Biochemist: Here are the two chains, each numbered sequentially from its first residue.
Target, a WD40 repeat domain-containing protein from Phaeodactylibacter sp., possibly one domain of it: MPAYLLGGIEGNVVLVGADNKRTLLGQHQDIVVHVSFFKKDQFAISSSMDAVHKIWDLRTHQLAATIYLFSEDEGYVITTPDGRFDGNANGFEYILLHR
Starting binder, a nanobody: QVKLEESGGGSVQAGGSLRLSCAASGHISSNYAMGWFRQVPGKEREGVARIISSDGRTWYADSVRDRFTISQDNAKNTVYLQMNSLKLEDTAIYYCTLFEFDPDYGLVLNIVWGQGTQVTVSS

Predicted starting complex, target first:
């Protein structure tokens, strides 16, 4: 039976295995409004109402990246848990992260 | 099936006000949240505000906080968005959204989107 993803009203991102075992991958700060698998179910993306997206490595159940989108000026910033980051100029004016 | 009926959109001058309404009908669980997203053509949808039906907890995007107020009438499964001090950048299609969730774990089981209503703010 295929695994599936659930997003929670408190921001939880949960992987449900074929045996119905639930694994908490992590958490957003608001309601998760979209979840999907990609790259042959190796990764998942979750999207929150606050325009933050998270990418999960499903082999390790660990956060791979966080994507911040800023609608006013089309800014974006991407961070990783080890402190690396990328983005555009407008995104960097809102946030600068080092890990 | 849950259905959403949106109303209240239209055109207004900057500094003006509009009130959006969204009524939910059909078979709705007792555990849900309602709110709005908005979309400017060519950009991703962004969350505007939401309210959790059971306890009235609200959330607002930073861009609208202090100008917009979300409220609910639980007897009618209806939410209202009072939009004050409207700015040109508030021009968008506003989509009512309903989230049904698992009462035991808070997991979102279903998301319903309205058809969208145009809000246009002019100078």
């Amino acid at each position: 039976m295929p695994a599936y993803l659930l997003g929670g009203i408190e921001g939880n991102v949960v992987l449900v295995g074929a045996d119905n075992k639930r694994t908490l991958l992590g958490q957003h700060q608001d309601i998760v409004v979209h979840v999907s698998f990609f790259k042959k179910d190796q990764f998942a993306i979750s999207s929150s109402m606050d325009a933050v997206h998270k990418i999960w490595d499903l082999r390790t159940h660990q956060l791979a990246a966080t994507i911040y989108l800023f609608s006013e000026d089309e800014g974006y910033v991407i961070t990783t848990p080890d402190g690396r980051f990328d983005g555009n100029a407008n995104g960097f004016e809102y946030i600068l992260l080092h890990r | 099936q849950v259905k959403l009926e949106e109303s209240g959109g239209g055109s207004v001058q900057a500094g003006g006000s509009l009130r959006l309404s969204c009524a939910a009908s059909g078979h709705i669980s007792s555990n849900y949240a309602m709110g709005w997203f908005r979309q400017v053509p060519g950009k991703e949808r962004e969350g505007v505000a939401r309210i959790i039906s059971s306890d009235g907890r609200t959330w607002y995007a930073d861009s609208v906080r202090d100008r917009f107020t979300i409220s609910q009438d639980n007897a009618k499964n209806t939410v209202y968005l009072q939009m004050n001090s409207l700015k040109l950048e508030d021009t968008a299609i506003y989509y009512c959204t309903l989230f049904e969730f698992d009462p035991d774990y808070g997991l979102v089981l279903n998301i319903v989107w309205g058809q969208g209503t145009q809000v246009t703010v002019s100078s």
Which part of the target does the nanobody sit on?

Structural biologist: Mostly strands and loops. On the target, Leu6, Gly7, Gly8 and Ile9 form one stretch, Ile31 to Val33 and Met49 add greasy surface, and Glu10, Asp30 and Arg22 supply charge. The binder's CDR3 runs along the first stretch, with backbone hydrogen bonds from Gly106 to Ile9 and Val108 to Gly7. Its CDR2 arginines, Arg50 and Arg57, form salt bridges with Asp30 and Glu10. All of this, poses and binding verdicts alike, is computed by structure prediction; nothing has been measured.

Biochemist: Before I put Phe99Leu on the order sheet, tell me: does it hurt binding to the target?

Structural biologist: Yes, binding is predicted to suffer, so the parent sequence stays. Phe99, in CDR3, packs against the target's Ile31 and Val33. Leucine is still greasy but smaller and not aromatic, so it probably covers that patch less well. The variant's own contacts can't be read with confidence.

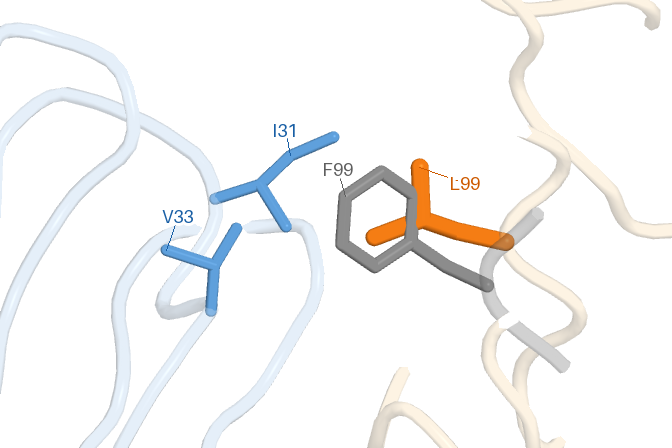
Phe99Leu in close-up, with the old side chain in gray, the new one in orange and the target's Ile31 and Val33 in blue. These views use one predicted model apiece and draw its polar contacts as dashes; the text counts only contacts that most of the models share.

Biochemist: Gly106Trp: good idea or bad idea for binding?

Structural biologist: Bad idea; predicted binding drops, and the parent sequence is kept. Gly106 sits in CDR3 and pairs with the target's Ile9, backbone to backbone. Tryptophan puts a very large side chain where there was none, which may be hard to accommodate. The model doesn't settle on a reliable pose, so the fate of that pairing is unknown.

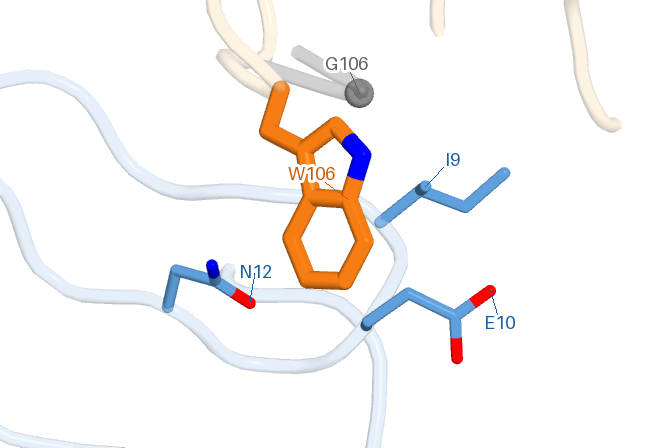
Gly106Trp laid onto the parent's pose, near the target's Ile9, Glu10 and Asn12.

Biochemist: I was wondering whether the Arg50Thr change makes this a weaker binder of the target.

Structural biologist: Yes, a weaker binder, by prediction; it isn't carried forward. Arg50, in CDR2, forms a salt bridge with the target's Asp30 and packs on Ile31 and Met49. Threonine is short and uncharged, so it can't replace the salt bridge, and that is the likely cost. Its new surroundings aren't confidently modelled.

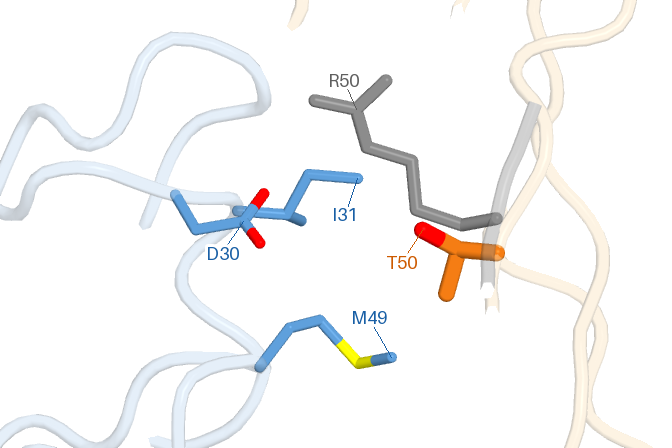
Arg50Thr beside the target's Asp30, Ile31 and Met49.

Biochemist: Does Ile52Met hurt the binder's binding?

Structural biologist: Yes, it is predicted to hurt binding, and the parent sequence stands. Ile52 is a CDR2 residue that only grazes the target's Ile9. Methionine is also hydrophobic, so lost greasiness isn't an obvious culprit. With no dependable pose for the variant, the contacts leave this result unexplained.

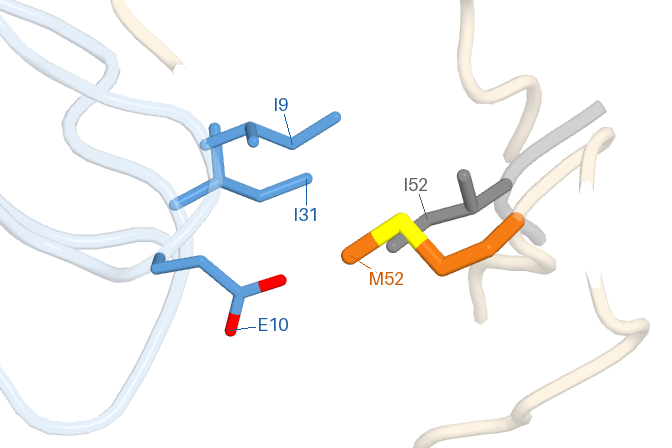
Ile52Met near the target's Ile9, Glu10 and Ile31.

Biochemist: True or false: the Asp102Asn variant binds the target less tightly than the parent sequence does.

Structural biologist: False; predicted binding is roughly equal, though with no gain the parent sequence remains. Asp102, in CDR3, makes only marginal contact with the target's Arg22, and asparagine makes no lasting contact at all. The negative charge here was probably contributing little.

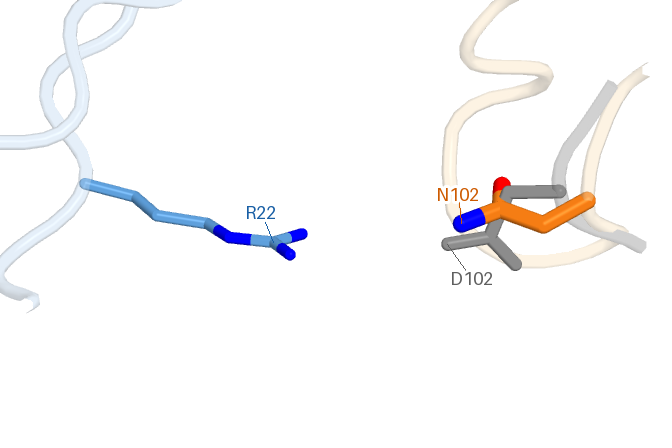
Asp102Asn and the target's Arg22.

Biochemist: Next, a combination: Arg57Lys/Asp102Trp/Gly106Trp/Leu107Gln. Does it hurt binding to the target?

Structural biologist: Yes, binding is expected to suffer, and none of the four replacements is kept. In the parent, Arg57 bridges to the target's Glu10, Gly106 pairs with Ile9, and Leu107 packs on Leu6 and Val14. Lysine keeps the positive charge, but glutamine swaps a greasy side chain for a polar one. Gly106Trp already scores poorly alone, though the blame can't be divided here, and the variant's pose is uncertain.

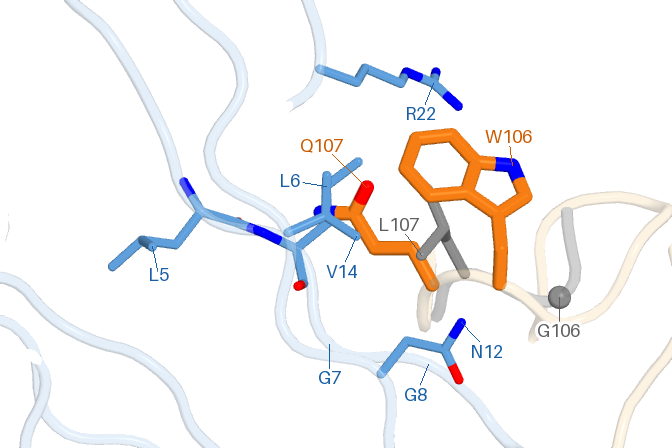
Leu107Gln and Gly106Trp laid onto the parent's pose, with the target's Leu5 to Gly8, Asn12, Val14 and Arg22.

Biochemist: And Ala33Ser/Ile52Leu/Phe101Trp/Val108Met: good idea or bad idea for binding?

Structural biologist: Bad idea; binding is predicted to drop, and the parent sequence holds. Ala33, in CDR1, and Ile52 touch the target only lightly. In CDR3, Phe101 packs on Ile9, while Val108 pairs with Gly7 and packs on Gly7 and Gly8. The larger tryptophan and methionine may fit poorly there, but the variant's contacts are unclear and no single replacement can be singled out.

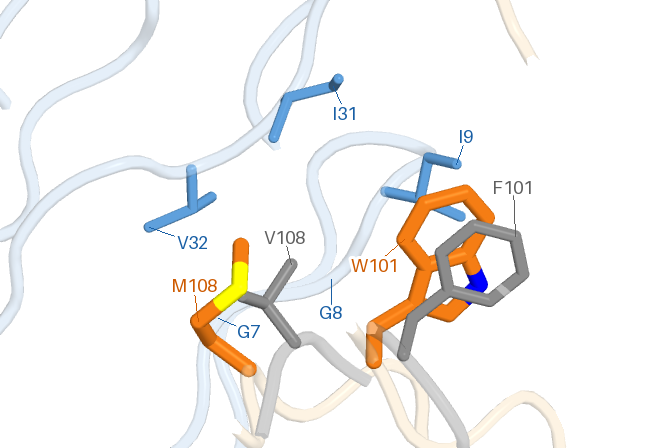
Val108Met and Phe101Trp laid onto the parent's pose, with the target's Gly7, Gly8, Ile9, Ile31 and Val32.

Biochemist: Might the Tyr105Asn change make this a weaker binder of the target?

Structural biologist: Not weaker; stronger, according to the prediction, so Asn105 joins the parent sequence. Tyr105, in CDR3, barely meets the target's Arg22. With asparagine there, the residue's backbone forms a hydrogen bond to the target's Asn12. Giving up the bulky ring seems to cost little, and the new bond may account for some of the gain.

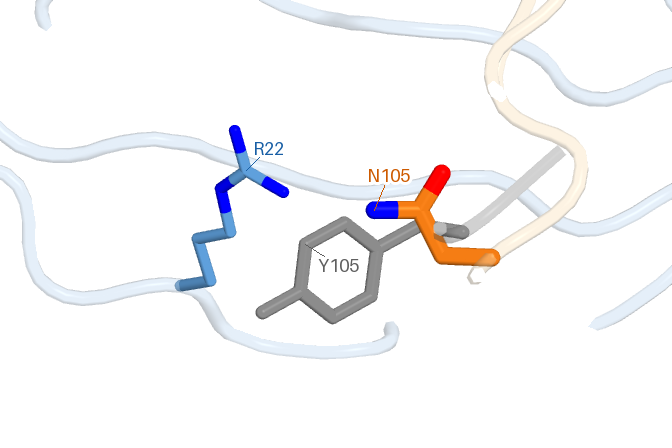
Tyr105Asn near the target's Arg22.

Biochemist: Does Val108Ile, made on that new parent, hurt the binder's binding?

Structural biologist: No, it is predicted to help, and Ile108 is carried forward. The backbone pairing with the target's Gly7 persists, as does packing on Gly7 and Gly8. Yet listed contacts with Ile9 (from residue 108) and Val33 (from the binder's Ile111) drop out. Isoleucine is slightly larger and greasier, which may suit this surface, but the contacts themselves don't show why it gains.

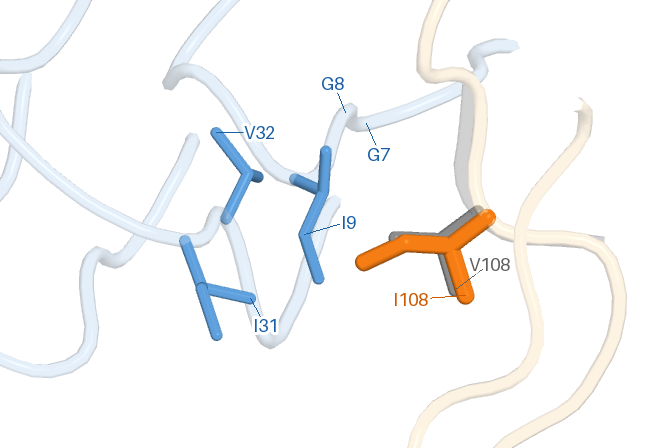
Val108Ile among the target's Gly7, Gly8, Ile9, Ile31 and Val32.

Biochemist: True or false: the Pro103Gly variant binds the target less tightly than the parent sequence does.

Structural biologist: False; the two are predicted to bind about equally, and the parent sequence is unchanged. Position 103 is in CDR3 but has no steady contact with the target, whether proline or glycine. That fits the flat result.

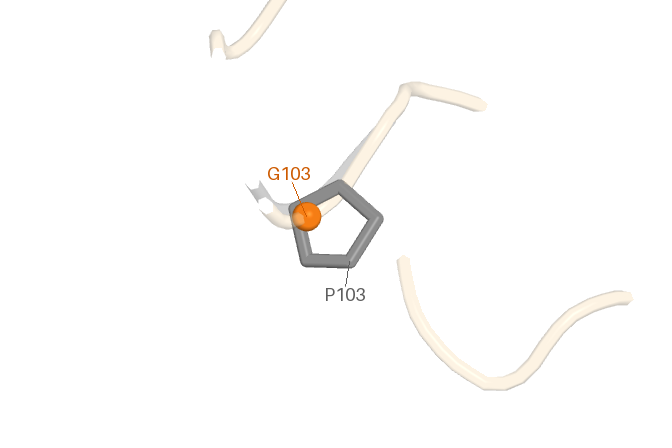
Pro103Gly, with no target residue close enough to be drawn.

Biochemist: Before I order Ile52Arg/Arg57Tyr/Gly106Lys/Ile108Val, does that set hurt binding to the target?

Structural biologist: Yes, and badly, by prediction; the parent sequence is retained. Tyrosine at 57 lacks the positive charge that pairs with the target's Glu10, and arginine at 52 places charge beside greasy Ile9. Either could contribute, as could Gly106Lys or the return to valine at 108. The set doesn't separate them, and its pose isn't trustworthy.

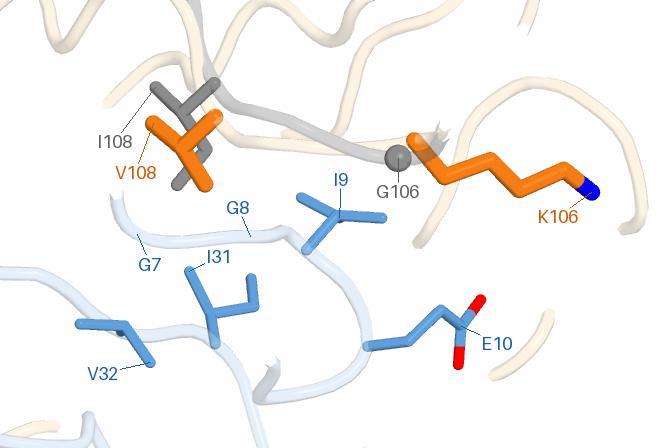
Ile108Val and Gly106Lys laid onto the parent's pose, with the target's Gly7 to Glu10, Ile31 and Val32.

Biochemist: Ser29Leu/Phe101Tyr/Pro103Gly/Leu107Asp: good idea or bad idea for binding?

Structural biologist: Good idea; predicted affinity rises, and all four replacements enter the parent sequence. Asp107 still packs on the target's Leu6, gives up Val14, and gains a salt bridge with Arg22. Tyr101 keeps the packing on Ile9, while positions 29 and 103 make no steady contact before or after. Elsewhere, Ile111 regains Val33 and Asn105 loses its hydrogen bond to Asn12. The salt bridge is a plausible source of the gain, but the four were not tested apart.

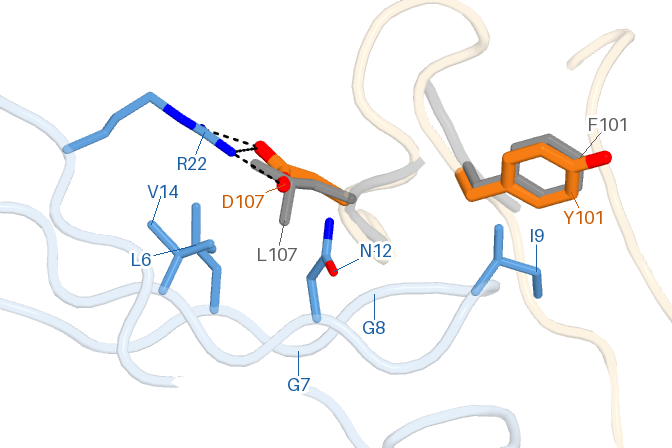
Leu107Asp and Phe101Tyr with the target's Leu6 to Ile9, Asn12, Val14 and Arg22.

Biochemist: Does the Ala33Gly/Phe99Leu/Asn105Gln/Ile111Leu change make this a weaker binder of the target?

Structural biologist: Yes, a much weaker one, by prediction, so the parent sequence stays. Leu99 keeps the target's Ile31 but loses Val33, and Leu111 only brushes Val33. Gln105 does pack on Arg22, and the binder's Glu89 ends up near the target's Glu72, a like-charge pair. Thinner greasy packing around Val33 probably matters, though the shares are unknown.

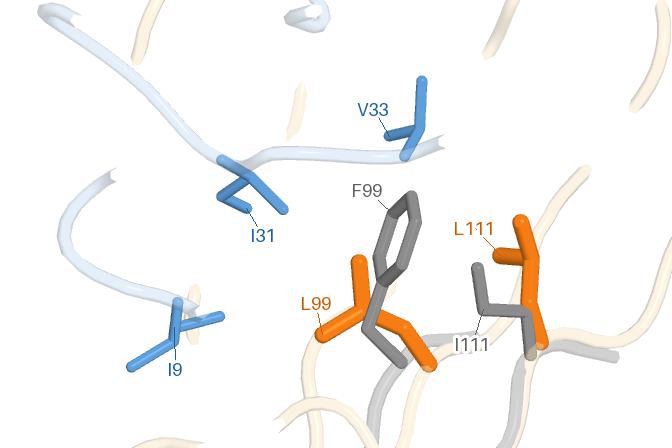
Phe99Leu and Ile111Leu near the target's Ile9, Ile31 and Val33.

Biochemist: Does Ile111Gly hurt the binder's binding?

Structural biologist: Yes, it is predicted to hurt binding, and the parent sequence is kept. Ile111, late in CDR3, packs on the target's Val33. Glycine has no side chain to do that, and Phe99 also loses its contact with Ile31. The lost greasy contact is the likely reason.

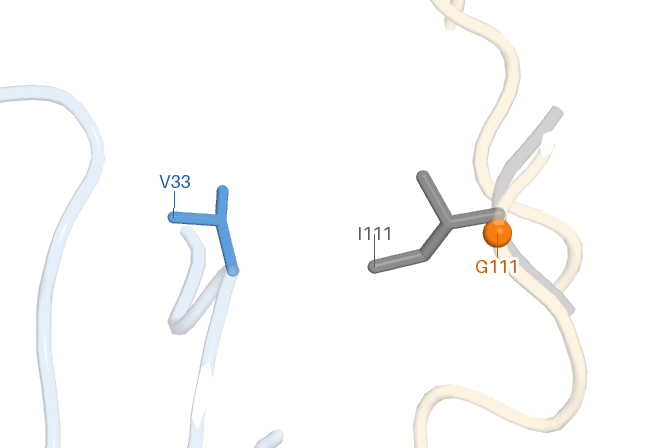
Ile111Gly and the target's Val33.

Biochemist: True or false: the Gly106Tyr variant binds the target less tightly than the parent sequence does.

Structural biologist: True, it is predicted to bind less tightly, and Gly106 stays. Yet Tyr106 retains the backbone pairing with the target's Ile9 and adds packing on Ile9 and Glu10, while Asn105 now packs on Arg22. On contacts alone this looks like a gain, so they don't explain the loss.

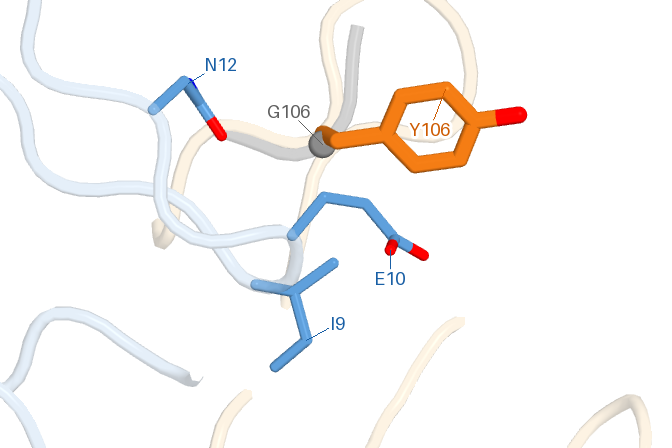
Gly106Tyr beside the target's Ile9, Glu10 and Asn12.

Biochemist: Does Phe99Tyr/Tyr101Arg/Asp107Asn/Ile111Val hurt binding to the target?

Structural biologist: Yes, predicted binding suffers heavily, and the parent sequence remains. The whole pose shifts. Arg101 and Asn107 gain side-chain hydrogen bonds to the target's backbone, at Gly7 and Val32 and at Leu5 and Gly7 respectively. Against that, uncharged Asn107 loses the salt bridge with Arg22, Val111 loses Val33, and the framework residue Glu46 loses its hydrogen bond to Ser71. The new bonds apparently don't compensate, but no one replacement can be blamed.

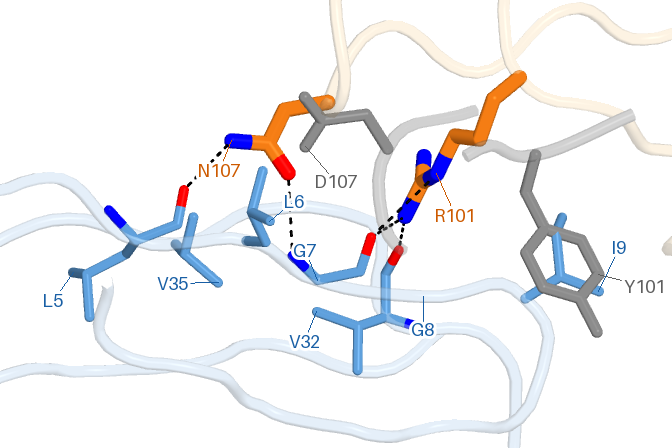
Asp107Asn and Tyr101Arg, with the old binder laid onto the new pose, near the target's Leu5 to Ile9, Val32 and Val35.

Biochemist: Gly106Pro: good idea or bad idea for binding?

Structural biologist: Bad idea; binding is predicted to drop, and the parent sequence keeps its glycine. Pro106 still pairs with the target's Ile9 and packs on Ile9 and Glu10, and Asn105 gains packing on Arg22. The one listed loss is Ile52's contact with Ile9, which seems too small to explain the result with any certainty.

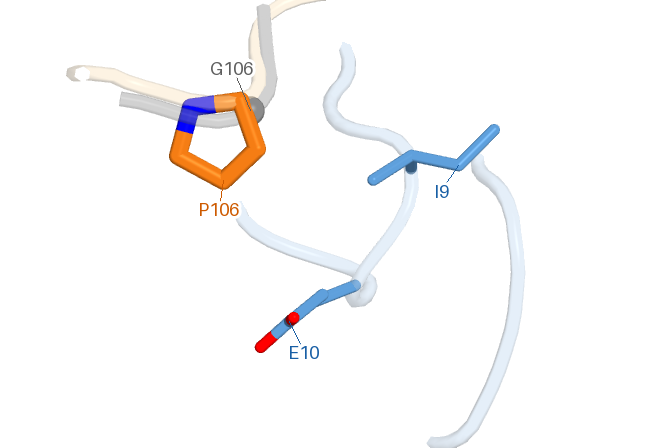
Gly106Pro with the target's Ile9 and Glu10.

Biochemist: I was wondering whether Asn105Glu makes this a weaker binder of the target.

Structural biologist: Not weaker, just equivalent, as far as the prediction goes; Asn105 stays in the parent sequence. Glu105 packs on the target's Arg22 and forms a salt bridge with it. Arg22 already has a partner in the binder's Asp107, so a second negative charge may add little.

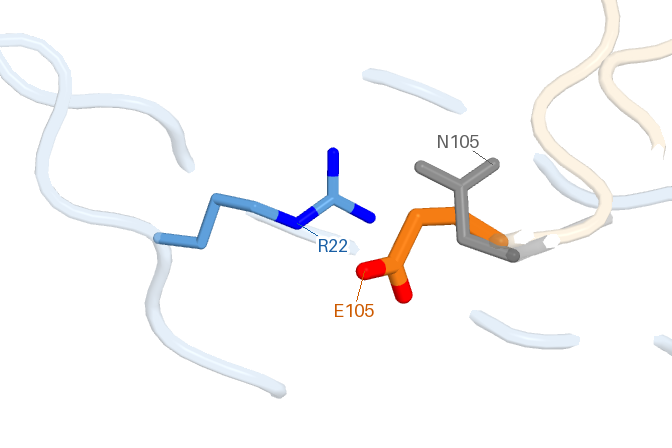
Asn105Glu and the target's Arg22.

Biochemist: Does Arg57Asn/Trp59Tyr/Tyr101Ser/Gly106Leu hurt the binder's binding?

Structural biologist: Yes, by a wide margin in the prediction, and the parent sequence is not replaced. Asn57 has no charge to offer the target's Glu10 and loses contact altogether. Tyr59 holds Met49 and Asp50 and adds Asp30, Ser101 still touches Ile9, and Leu106 keeps its backbone pairing. The lost salt bridge is the clearest deficit, though the four changes came together.

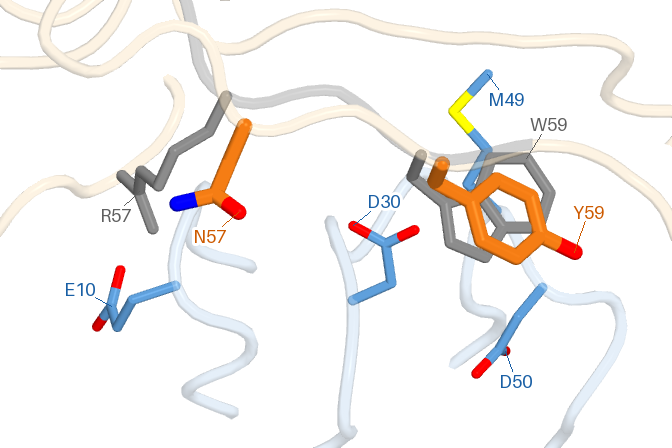
Trp59Tyr and Arg57Asn near the target's Glu10, Asp30, Met49 and Asp50.

Biochemist: So which sequence comes out best?

Structural biologist: The parent sequence as it now stands, predicted to bind far better than the starting nanobody. It carries Ser29Leu, Phe101Tyr, Pro103Gly, Tyr105Asn, Leu107Asp and Val108Ile, and its interface is modelled with confidence.
Final binder: QVKLEESGGGSVQAGGSLRLSCAASGHILSNYAMGWFRQVPGKEREGVARIISSDGRTWYADSVRDRFTISQDNAKNTVYLQMNSLKLEDTAIYYCTLFEYDGDNGDILNIVWGQGTQVTVSS

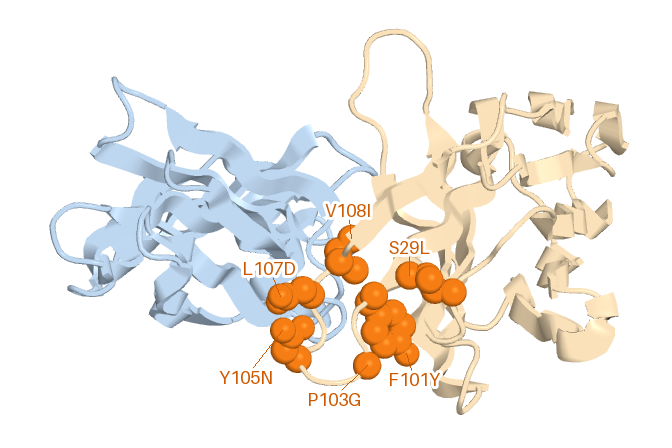
The whole final complex, with the target in pale blue, the binder in pale orange and the side chains that differ from the start as orange spheres.

Biochemist: What does this target want from a binder?

Structural biologist: The predictions favor greasy side chains over the target's Ile31 and Val33: an aromatic Phe99 and an intact Ile111. Leucine at 99 and glycine at 111 each lose ground alone. Keep Arg50 for Asp30, since threonine fails there by itself. Arg57 opposite Glu10 also looks worth keeping, but it was only ever changed alongside other residues.

Along the target's Gly7 to Ile9, they favor isoleucine at 108 and glycine at 106. Tryptophan, tyrosine and proline each lower predicted binding at 106, even when the backbone pairing survives, so extra contacts there are no guarantee. Ile52 is best left alone too. An aromatic residue at 101 suits Ile9, tyrosine being the present choice, though that position was never tested singly.

Near Arg22, an acid at 107 is attractive, with the caveat that Asp107 arrived in a group. Position 105 prefers asparagine to the original tyrosine and tolerates glutamate, while 103 is permissive. What to avoid, then, is stripping charge from the CDR2 arginines, shrinking the greasy contacts at 99 and 111, or putting a side chain on Gly106.